Side-chain substitutions in an antibody Fv modelled against Pseudomonas thioredoxin

The target is a thioredoxin from Pseudomonas, possibly a single domain of the full protein. The site combines a helical face and its preceding loop with a neighbouring, partly hydrophobic patch. All structures and binding outcomes described here are computed, and none has been measured.

Target sequence: MIFTSRGCAACRYARQQLPRLRLPVERLVWIDAQENFGLVQRYEVFQLPALFLVQNGEFFGALHTSLTPADLRQALTEALARAPEELP

Starting antibody Fv: VH: QVQLQQSGPGLVKPSQTLSLTCGISGDSITSDFVDWNWLRQSPSRGLEWLGRTYLDEEWYNDYAVSMKSRITINPDTSRNQFSLQLNSVTPEDTAVYYCAREEFIVGGPGNRLFVVWGRGTLVTVSS VL: QSVLTQPPSASGTPGQRVTISCSGSSSNIAVDNVNWYQQVPGKPPKLLIYYNNNRASGVSDRFSGSKSGTSASLAISGLQSEDEADYYCEARDLRLSEIVFGGGTKLTVL

Folding the sequences together gives this model.
């Protein structure tokens, strides 16, 4: 799950580059933060873009990482090694 | 090194159009992940964001709600500059006007808002 | 009326620690990054802190930023006379689709 907004330069980078990466996830789900403000509050989004990992119906929380391929891959590997979290 | 050069008249009569230009050196106006902004500052209102233009496959503009009916920001790719037009000015539009560049740096410490500013242009609206 | 609220003034003596608050809302500070600017008279604002707690290039480590809930704070340790300036907080507001500023805080070093 990826929260973004149009007026966010980092979000525009994420929308352009993340689909081109080979990441250990099945798909990218994009959520517009302005149109989905209730979800922004529910997930306690701290900054944009905000990345959350969901795998096999289980929630693994937020990813706090730079958007470089190396940092993203490391953050995903570390998140999948943790215990699942409660859904917001 | 990116620099912004502002130009335009410093005196505008009420009801006329305020028109300013911001020239860009050391960067392209079409650079990815960069926003080109206009702001102003006055003693009574402080620092105000007026709007921006940016390229995301197409050109987009975002304007402050209070300005939306009077403001236009245009990119000029051939001259590597962007402009501000503010219609129907009143003495309340008297301020120092700034252009500013917002950028995102991949792999760096994150988004750096308004690192590069123009020097400012005092625009006085008076009869 | 600024969307973000700052105290209009702050003061301290050399060597002290001073904090400047910035109060916002669930649509801005809570959900997006806070930046801080220093402005000396006659010059444009200068980026001081970005992305809540990162120092801009050439900024002393005496400056630090933090964010919690709907509020942000700028801290200046080891206060010096050259720190006398106006300080502004800034954030994006997702509901307004705007960049919003605080009213500014004039810091005086006594």
């Amino acid at each position: 799950m990826i929260f973004t907004s149009r007026g966010c330069a980092a979000c525009r980078y994420a929308r352009q580059q993340l689909p081109r990466l080979r990441l250990p996830v099945e798909r990218l789900v994009w959520i517009d933060a302005q149109e989905n403000f209730g979800l922004v509050q529910r997930y306690e989004v701290f900054q944009l873009p905000a990345l959350f990992l969901v795998q096999n119906g289980e929630f693994f929380g937020a990813l706090h990482t730079s958007l470089t391929p190396a940092d993203l891959r490391q953050a995903l590997t570390e998140a999948l090694a943790r215990a699942p979290e409660e859904l917001p | 090194q990116v620099q912004l050069q502002q130009s335009g008249p410093g005196l505008v009569k009420p009801s006329q159009t305020l028109s300013l230009t911001c020239g860009i050196s050391g960067d392209s106006i079409t650079s990815d992940f960069v926003d080109w902004n206009w702001l102003r500052q006055s003693p009574s209102r402080g620092l105000e964001w007026l709007g921006r233009t940016y390229l995301d496959e197409e050109w987009y503009n975002d304007y402050a709600v209070s300005m939306k009916s009077r403001i236009t920001i245009n990119p000029d790719t051939s001259r590597n500059q962007f402009s501000l037009q503010l219609n129907s000015v009143t003495p309340e539009d008297t301020a120092v006007y700034y252009c500013a560049r917002e950028e995102f740096i991949v792999g760096g410490p994150g988004n750096r808002l308004f690192v590069v500013w123009g020097r400012g242009t005092l625009v006085t609206v008076s009869s | 009326q600024s969307v973000l609220t700052q105290p209009p003034s702050a003061s301290g003596t050399p060597g002290q620690r001073v904090t400047i608050s910035c109060s916002g809302s669930s649509s801005n500070i809570a959900v997006d990054n806070v930046n801080w600017y220093q402005q000396v008279p006659g010059k444009p604002p200068k980026l001081l802190i970005y992305y809540n707690n990162n120092r801009a290039s050439g900024v002393s480590d005496r400056f630090s930023g933090s964010k919690s809930g709907t509020s942000a704070s700028l801290a200046i340790s080891g206060l010096q006379s050259e720190d006398e300036a106006d300080y502004y907080c800034e954030a994006r507001d997702l509901r307004l689709s705007e960049i919003v500023f605080g009213g500014g805080t004039k810091l005086t070093v006594l």

Numbering runs sequentially along each chain and follows no antibody scheme. Antibody residues are marked heavy or light; all others belong to the target.

In the starting model, the heavy chain covers the R6 to Q16 region. Heavy F33 and heavy F104 lie against Y13, and heavy D35 forms a salt bridge with R12. The light chain reaches Q34, F37, V40 and F46. Each variant is made from, and compared with, the best design so far.

1. The first variant is heavy G108V/light A30R. Heavy G108, in CDR-H3, has no lasting target contact, while light A30, in CDR-L1, grazes V45 and F46. The pair is predicted to be advantageous and is kept. The valine brushes S66, and the arginine extends loosely to Q41 and E44. Heavy P109 now rests on T65 and S66, and heavy N111 hydrogen-bonds to the L48 backbone, although heavy Y60 and light K67 lose packing. Valine may restrict the loop usefully, and arginine may complement E44, but their effects cannot be separated.

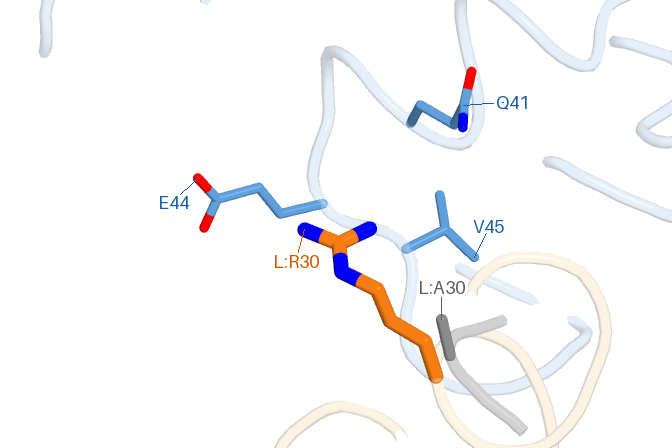
Light A30R beside target Q41, E44 and V45, with the old side chain in gray, the new one in orange and target residues in blue. These views use one predicted model apiece and draw its polar contacts as dashes; only those that persist from model to model count as bonds in the text.

2. Heavy G107S replaces a CDR-H3 glycine that skims S66 and T68. This variant is predicted to bind more tightly and becomes the best design so far. The serine adds only a faint contact with D71, but heavy V106 now packs against L67. Serine allows fewer backbone conformations than glycine, so it probably helps to position its neighbour.

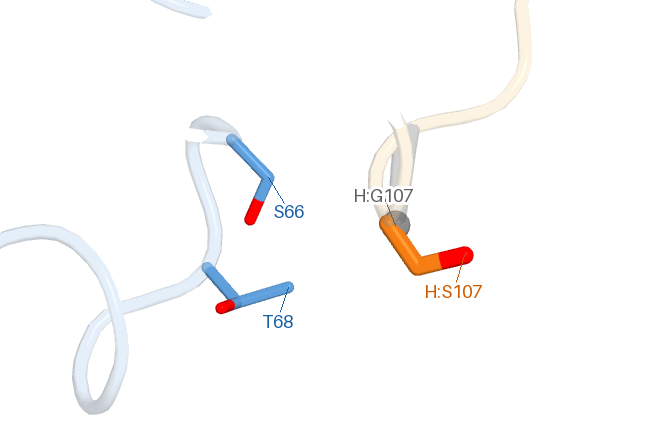
Heavy G107S with target S66 and T68.

3. In heavy F33Y/F114I, the CDR-H1 ring being replaced lies against R12, Y13 and Q16, whereas heavy F114 in CDR-H3 makes no persistent target contact. The combination is predicted to be advantageous, and both substitutions are carried forward. Tyrosine preserves the packing and adds hydrogen bonds to Q16 and Q17; the isoleucine stays clear of the target. A ring with a polar tip suits these glutamines, but an indirect benefit from heavy I114 is also possible.

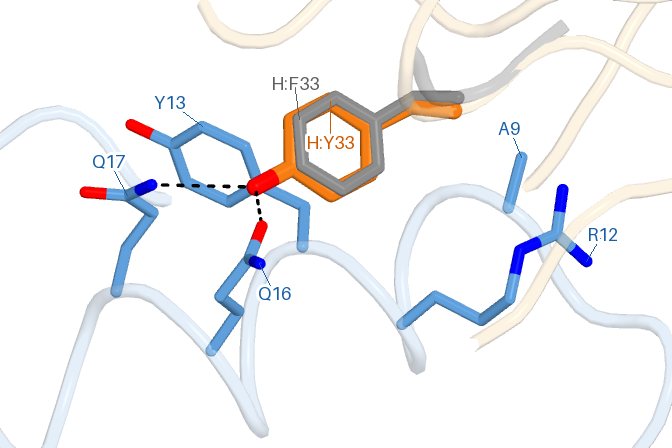
Heavy F33Y with target A9, R12, Y13, Q16 and Q17.

4. Next comes heavy R112N/V115A/light N33D. Neither CDR-H3 residue engages the target consistently, while light N33 in CDR-L1 hydrogen-bonds to Q47. Predicted binding is essentially unchanged, and the variant is not retained. Heavy N112 bonds to the backbone of G7 and A9, light D33 both bonds to and packs against Q47, and heavy A115 stays out of contact. Heavy R52 and heavy N111 lose their bonds to G7 and L48, respectively, so gains and losses may cancel.

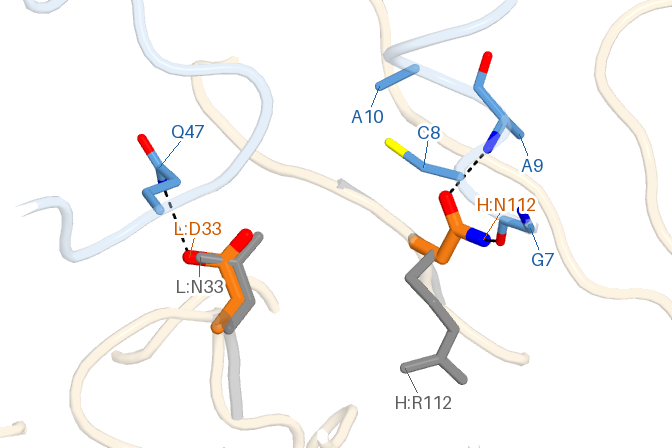
Heavy R112N/light N33D with target G7, C8, A9, A10 and Q47.

5. Heavy Y33P removes the ring that covers R12, Y13 and Q16 and bonds to Q16 and Q17. The substitution is predicted to be severely damaging and is discarded. Proline reaches only A9 and Y13. Heavy D32 picks up a salt bridge to R12 and a hydrogen bond to Q16, but these evidently cannot make up the loss. The missing aromatic surface is a likely cause, perhaps compounded by proline's constraint on the backbone.

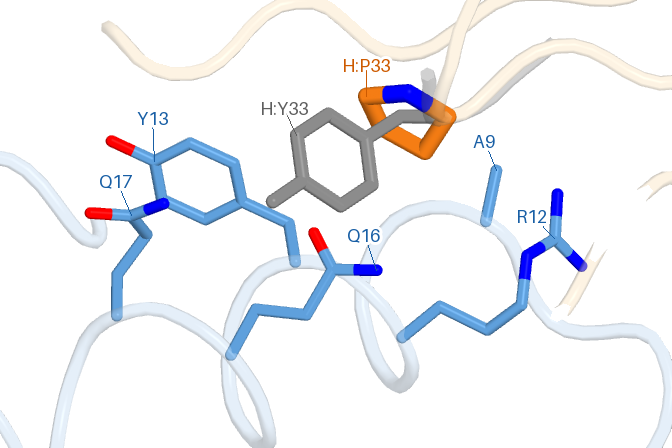
Heavy Y33P with target A9, R12, Y13, Q16 and Q17.

6. Light N33D, on its own, turns the amide bonded to Q47 into a carboxylate. It is predicted to be tolerated, with no clear gain, so the best design so far stands. Aspartate keeps the bond and packs against Q47, and the heavy P109 backbone also bonds to that glutamine. Either side chain can accept a hydrogen bond, which may explain their equivalence.

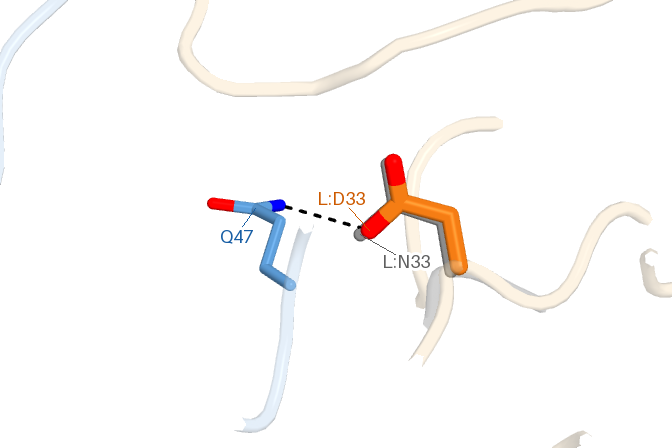
Light N33D with target Q47.

7. Heavy R112N/light N33D again changes the arginine without a stable target contact and the asparagine bonded to Q47. This pair is predicted to bind more weakly and is set aside. Heavy N112 meets C8 and A9, and light D33 holds Q47, but hydrogen bonds disappear from heavy N111 to L48, light D32 to F46 and light R92 to S5. Comparison with variant 6 implicates heavy R112N in this background. The contacts do not explain why the same pair is tolerated alongside heavy V115A.

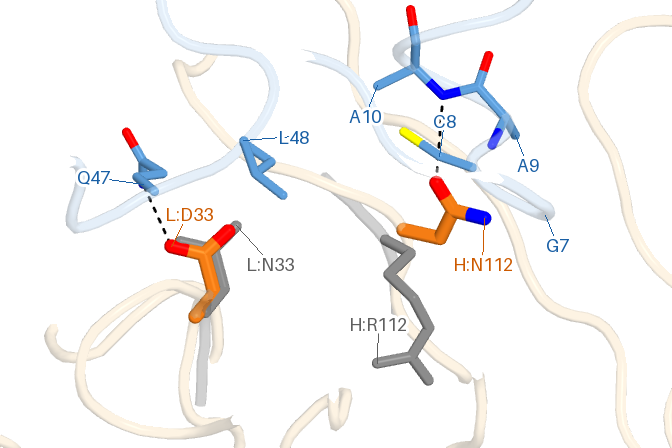
Heavy R112N/light N33D with target G7, C8, A9, A10, Q47 and L48.

8. Light D32N/N33D/R92Q alters CDR-L1 and CDR-L3 together. Light D32 shares a backbone hydrogen bond with F46, light N33 bonds to Q47, and light R92 bonds to S5 and the G7 backbone. Tighter binding is predicted, and all three substitutions enter the best design so far. Light D33 and heavy P109 engage Q47 as in variant 6, yet light N32 only grazes F46 and L48, and light Q92 only grazes R6 and G7. Heavy-chain contacts with G7 and L48 are also lost, so the contacts offer no clear explanation. Removing a positive charge near R6 may help, but that change is not isolated.

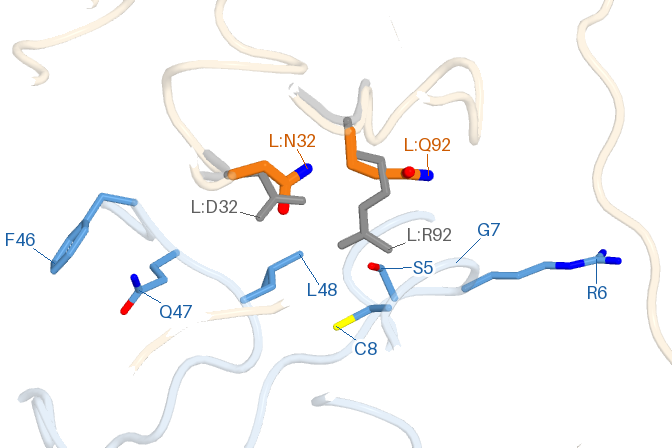
Light D32N/R92Q with target S5, R6, G7, C8, F46, Q47 and L48.

9. Heavy Y33W/N61Y/light S27R replaces the tyrosine on the R12 to Q17 helical face, a CDR-H2 asparagine whose backbone bonds to R6, and a CDR-L1 serine just within reach of F37. The set is predicted to be tolerated without advantage and is not adopted. Tryptophan covers R12, Y13 and Q16 but lacks the glutamine hydrogen bonds. Heavy Y61 preserves the backbone bond, and light R27 leans on F37. Another aromatic ring appears able to serve at heavy position 33.

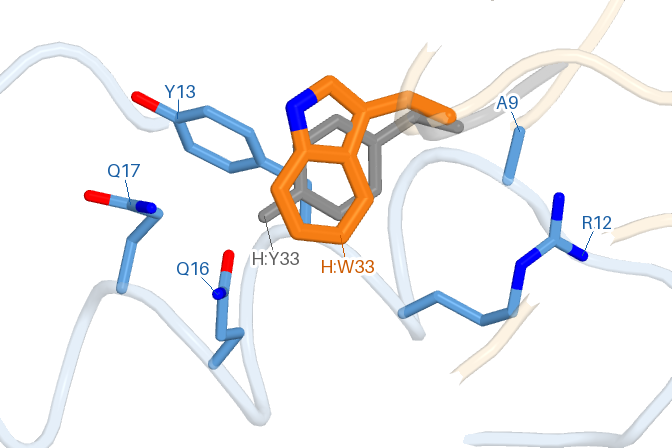
Heavy Y33W with target A9, R12, Y13, Q16 and Q17.

10. Heavy D56W/G110V enlarges a CDR-H2 aspartate lying against R12 and a CDR-H3 glycine that brushes A10, Q47, L48 and P49. The variant is predicted to bind much more weakly and is dropped. Tryptophan spreads over R12, R15 and Q16, but the valine has no sustained contact. Heavy V106 loses its backbone bond to L67, and heavy P109 loses its hold on Q47 and T65. Valine may not fit where glycine lets the loop approach closely; removing a negative charge beside R12 could also be costly.

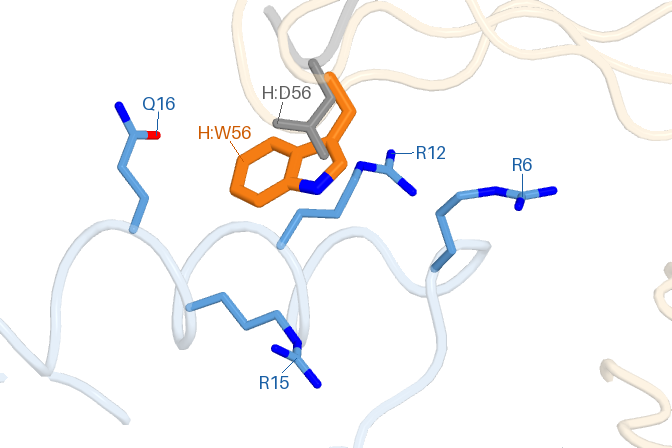
Heavy D56W with target R6, R12, R15 and Q16.

11. Heavy F104E/V106P/P109N changes much of CDR-H3. Heavy F104 covers A9, A10 and Y13. Heavy V106 packs against Y13, L67 and T68 and shares a backbone bond with L67, while heavy P109 rests on T65 and S66 and bonds to Q47. The set is predicted to be highly damaging and is not kept. No reliable bound arrangement emerges, so new contacts cannot be assigned. Plausibly, glutamate suits the nonpolar patch poorly, the incoming proline lacks a backbone NH for bonding, and asparagine loosens the loop.

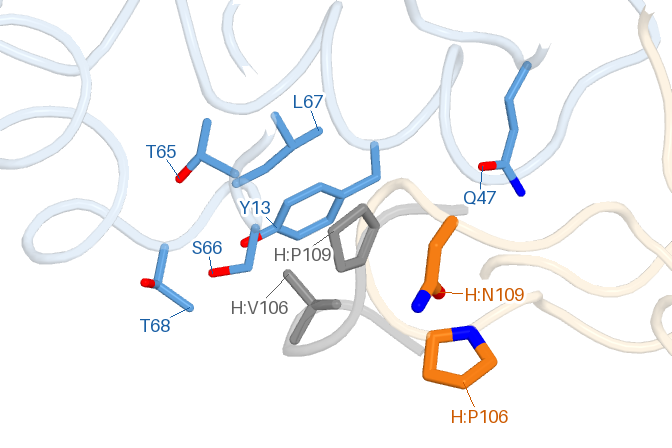
Heavy V106P/P109N with target Y13, Q47, T65, S66, L67 and T68.

12. Heavy Y33G/light N32E removes the ring on R12 and Y13, with its bonds to Q16 and Q17, and replaces an asparagine loosely touching F46 and L48. Weaker binding is predicted, so neither substitution is retained. Glycine merely grazes A9, and the glutamate adds only a marginal contact with S5. Heavy D62 also loses its salt bridge to R6. Loss of the ring fits variant 5, although the glutamate may contribute.

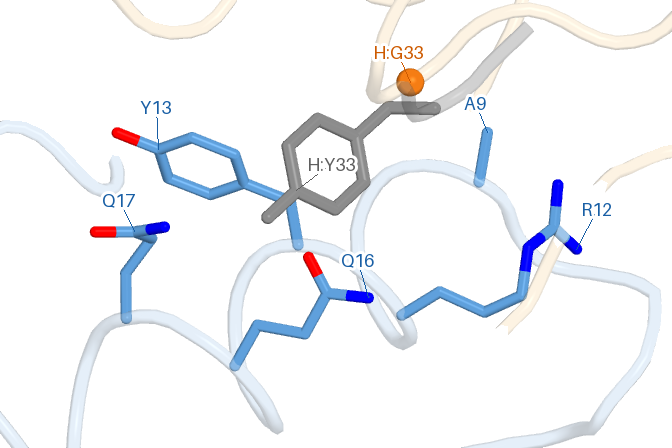
Heavy Y33G with target A9, R12, Y13, Q16 and Q17.

13. Light R30W/V31I/L94Y enlarges three side chains. Light R30 skims E44, V45 and F46, and light V31 packs against V40 and shares a backbone bond with Q47. Light L94, in CDR-L3, sits against A33, Q34, F37 and V40, its backbone bonding to Q34. The variant is predicted to be strongly damaging and is rejected. Neither new ring keeps a dependable contact, and the isoleucine only brushes F46 and Q47. This patch may lack room for the added bulk, though no single substitution can be blamed.

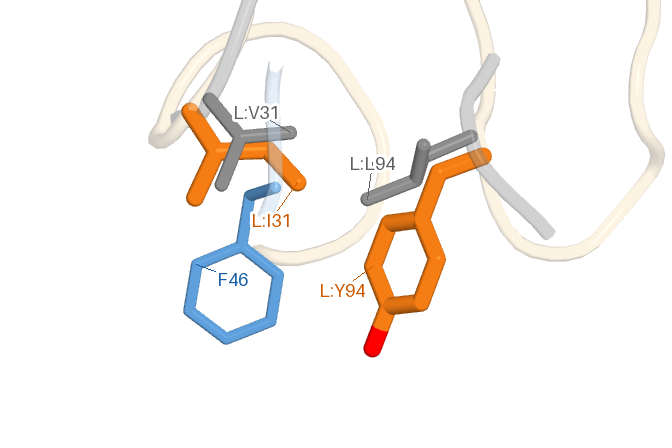
Light V31I/L94Y with target F46, the old binder superimposed on the new pose.

14. Heavy Y60R replaces a CDR-H2 tyrosine that now only grazes R6. The substitution is predicted to be neutral, and tyrosine stays. Arginine forms no lasting target contact, suggesting that this peripheral side chain contributes little.

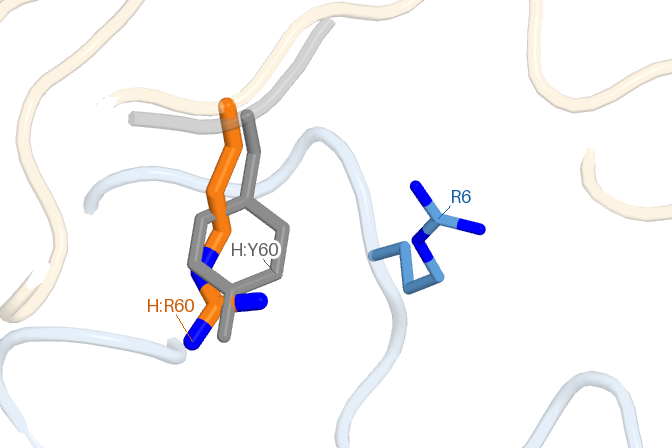
Heavy Y60R with target R6.

15. Heavy Y33M/F104L makes both rings on Y13 aliphatic: the tyrosine that also meets R12, Q16 and Q17, and the phenylalanine that also covers A9 and A10. Binding is predicted to be far weaker, and the pair is discarded. Methionine touches A9, R12 and Y13 without the glutamine bonds, while leucine retains only A9 and A10. Heavy V106 also comes away from L67 and T68. Hydrophobicity alone seems insufficient; this face probably needs the broad, flat shape of at least one ring.

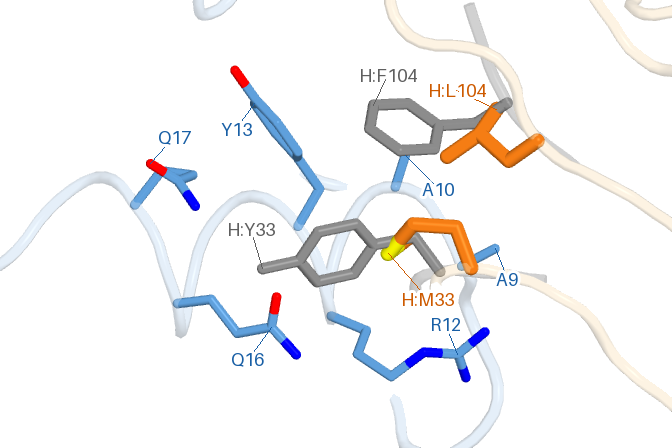
Heavy Y33M/F104L with target A9, A10, R12, Y13, Q16 and Q17.

16. Heavy F104W/light V31A enlarges the ring on A9, A10 and Y13 and shortens the valine that packs against V40 and bonds to Q47. The pair is predicted to be very damaging and is not carried forward. The antibody shifts on the target, with tryptophan on C8 and A9. Alanine keeps the backbone bond but loses V40. Heavy Y33 lets go of R12 and Q17, and the heavy D62 salt bridge to R6 breaks. An oversized ring, an underfilled contact, or both may be responsible.

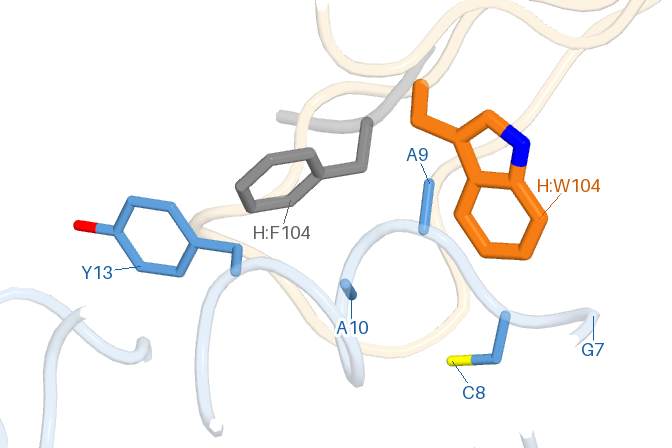
Heavy F104W with target G7, C8, A9, A10 and Y13.

17. Heavy Y33F/S107T removes the hydroxyl from the ring that packs against R12 and Y13 and bonds to Q16 and Q17. It also adds a methyl group to the serine skimming S66, T68 and D71. The variant is predicted to bind about equally well, leaving the best design so far in place. Phenylalanine covers R12, Y13 and Q16, and threonine keeps the same faint contacts. As in variant 9, the ring appears to matter more than its hydrogen bonds, which cautions against crediting the hydroxyl for variant 3.

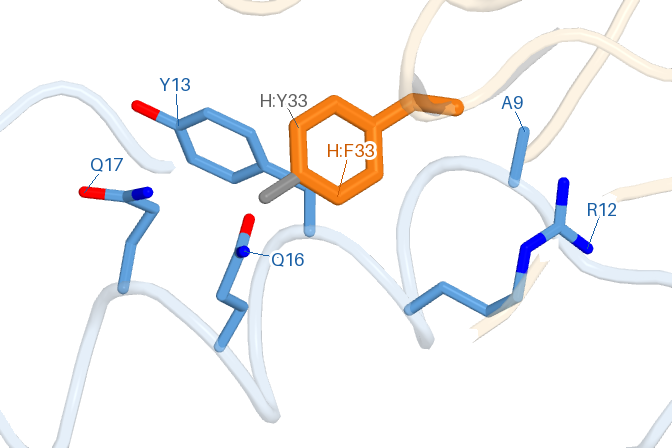
Heavy Y33F with target A9, R12, Y13, Q16 and Q17.

The best design overall is variant 8, which carries heavy F33Y/G107S/G108V/F114I and light A30R/D32N/N33D/R92Q. It is predicted to bind much more tightly than the starting design, and its interface is modelled with confidence.

Final antibody Fv: VH: QVQLQQSGPGLVKPSQTLSLTCGISGDSITSDYVDWNWLRQSPSRGLEWLGRTYLDEEWYNDYAVSMKSRITINPDTSRNQFSLQLNSVTPEDTAVYYCAREEFIVSVPGNRLIVVWGRGTLVTVSS VL: QSVLTQPPSASGTPGQRVTISCSGSSSNIRVNDVNWYQQVPGKPPKLLIYYNNNRASGVSDRFSGSKSGTSASLAISGLQSEDEADYYCEAQDLRLSEIVFGGGTKLTVL

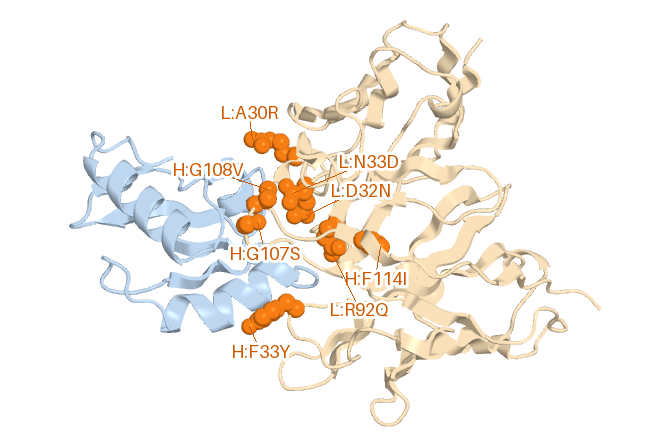
The whole final complex, with the target in pale blue, the antibody in pale orange and side chains that differ from the start as orange spheres.

Against this target, the predictions favor aromatic packing around Y13. Heavy position 33 accepts tyrosine, phenylalanine or tryptophan, whereas variants with proline, glycine or methionine fare poorly. Phenylalanine is the supported choice at heavy 104, although its replacements all come with other substitutions. The favored CDR-H3 has serine or threonine at heavy 107, and it keeps heavy V106 against L67, heavy P109 against T65 and S66, and glycine at heavy 110.

Around this core, the best model pairs heavy D35 with R12 and heavy D62 with R6, and keeps heavy D56 beside R12. The light chain supplies medium-sized aliphatic side chains, light V31 and light L94, to the F37 and V40 patch, with aspartate or asparagine at light 33 bonding to Q47. The predictions argue against stripping the rings from Y13, adding bulk to the closely fitted loops, or gaining peripheral contacts at the expense of the CDR-H3 backbone bond to L67.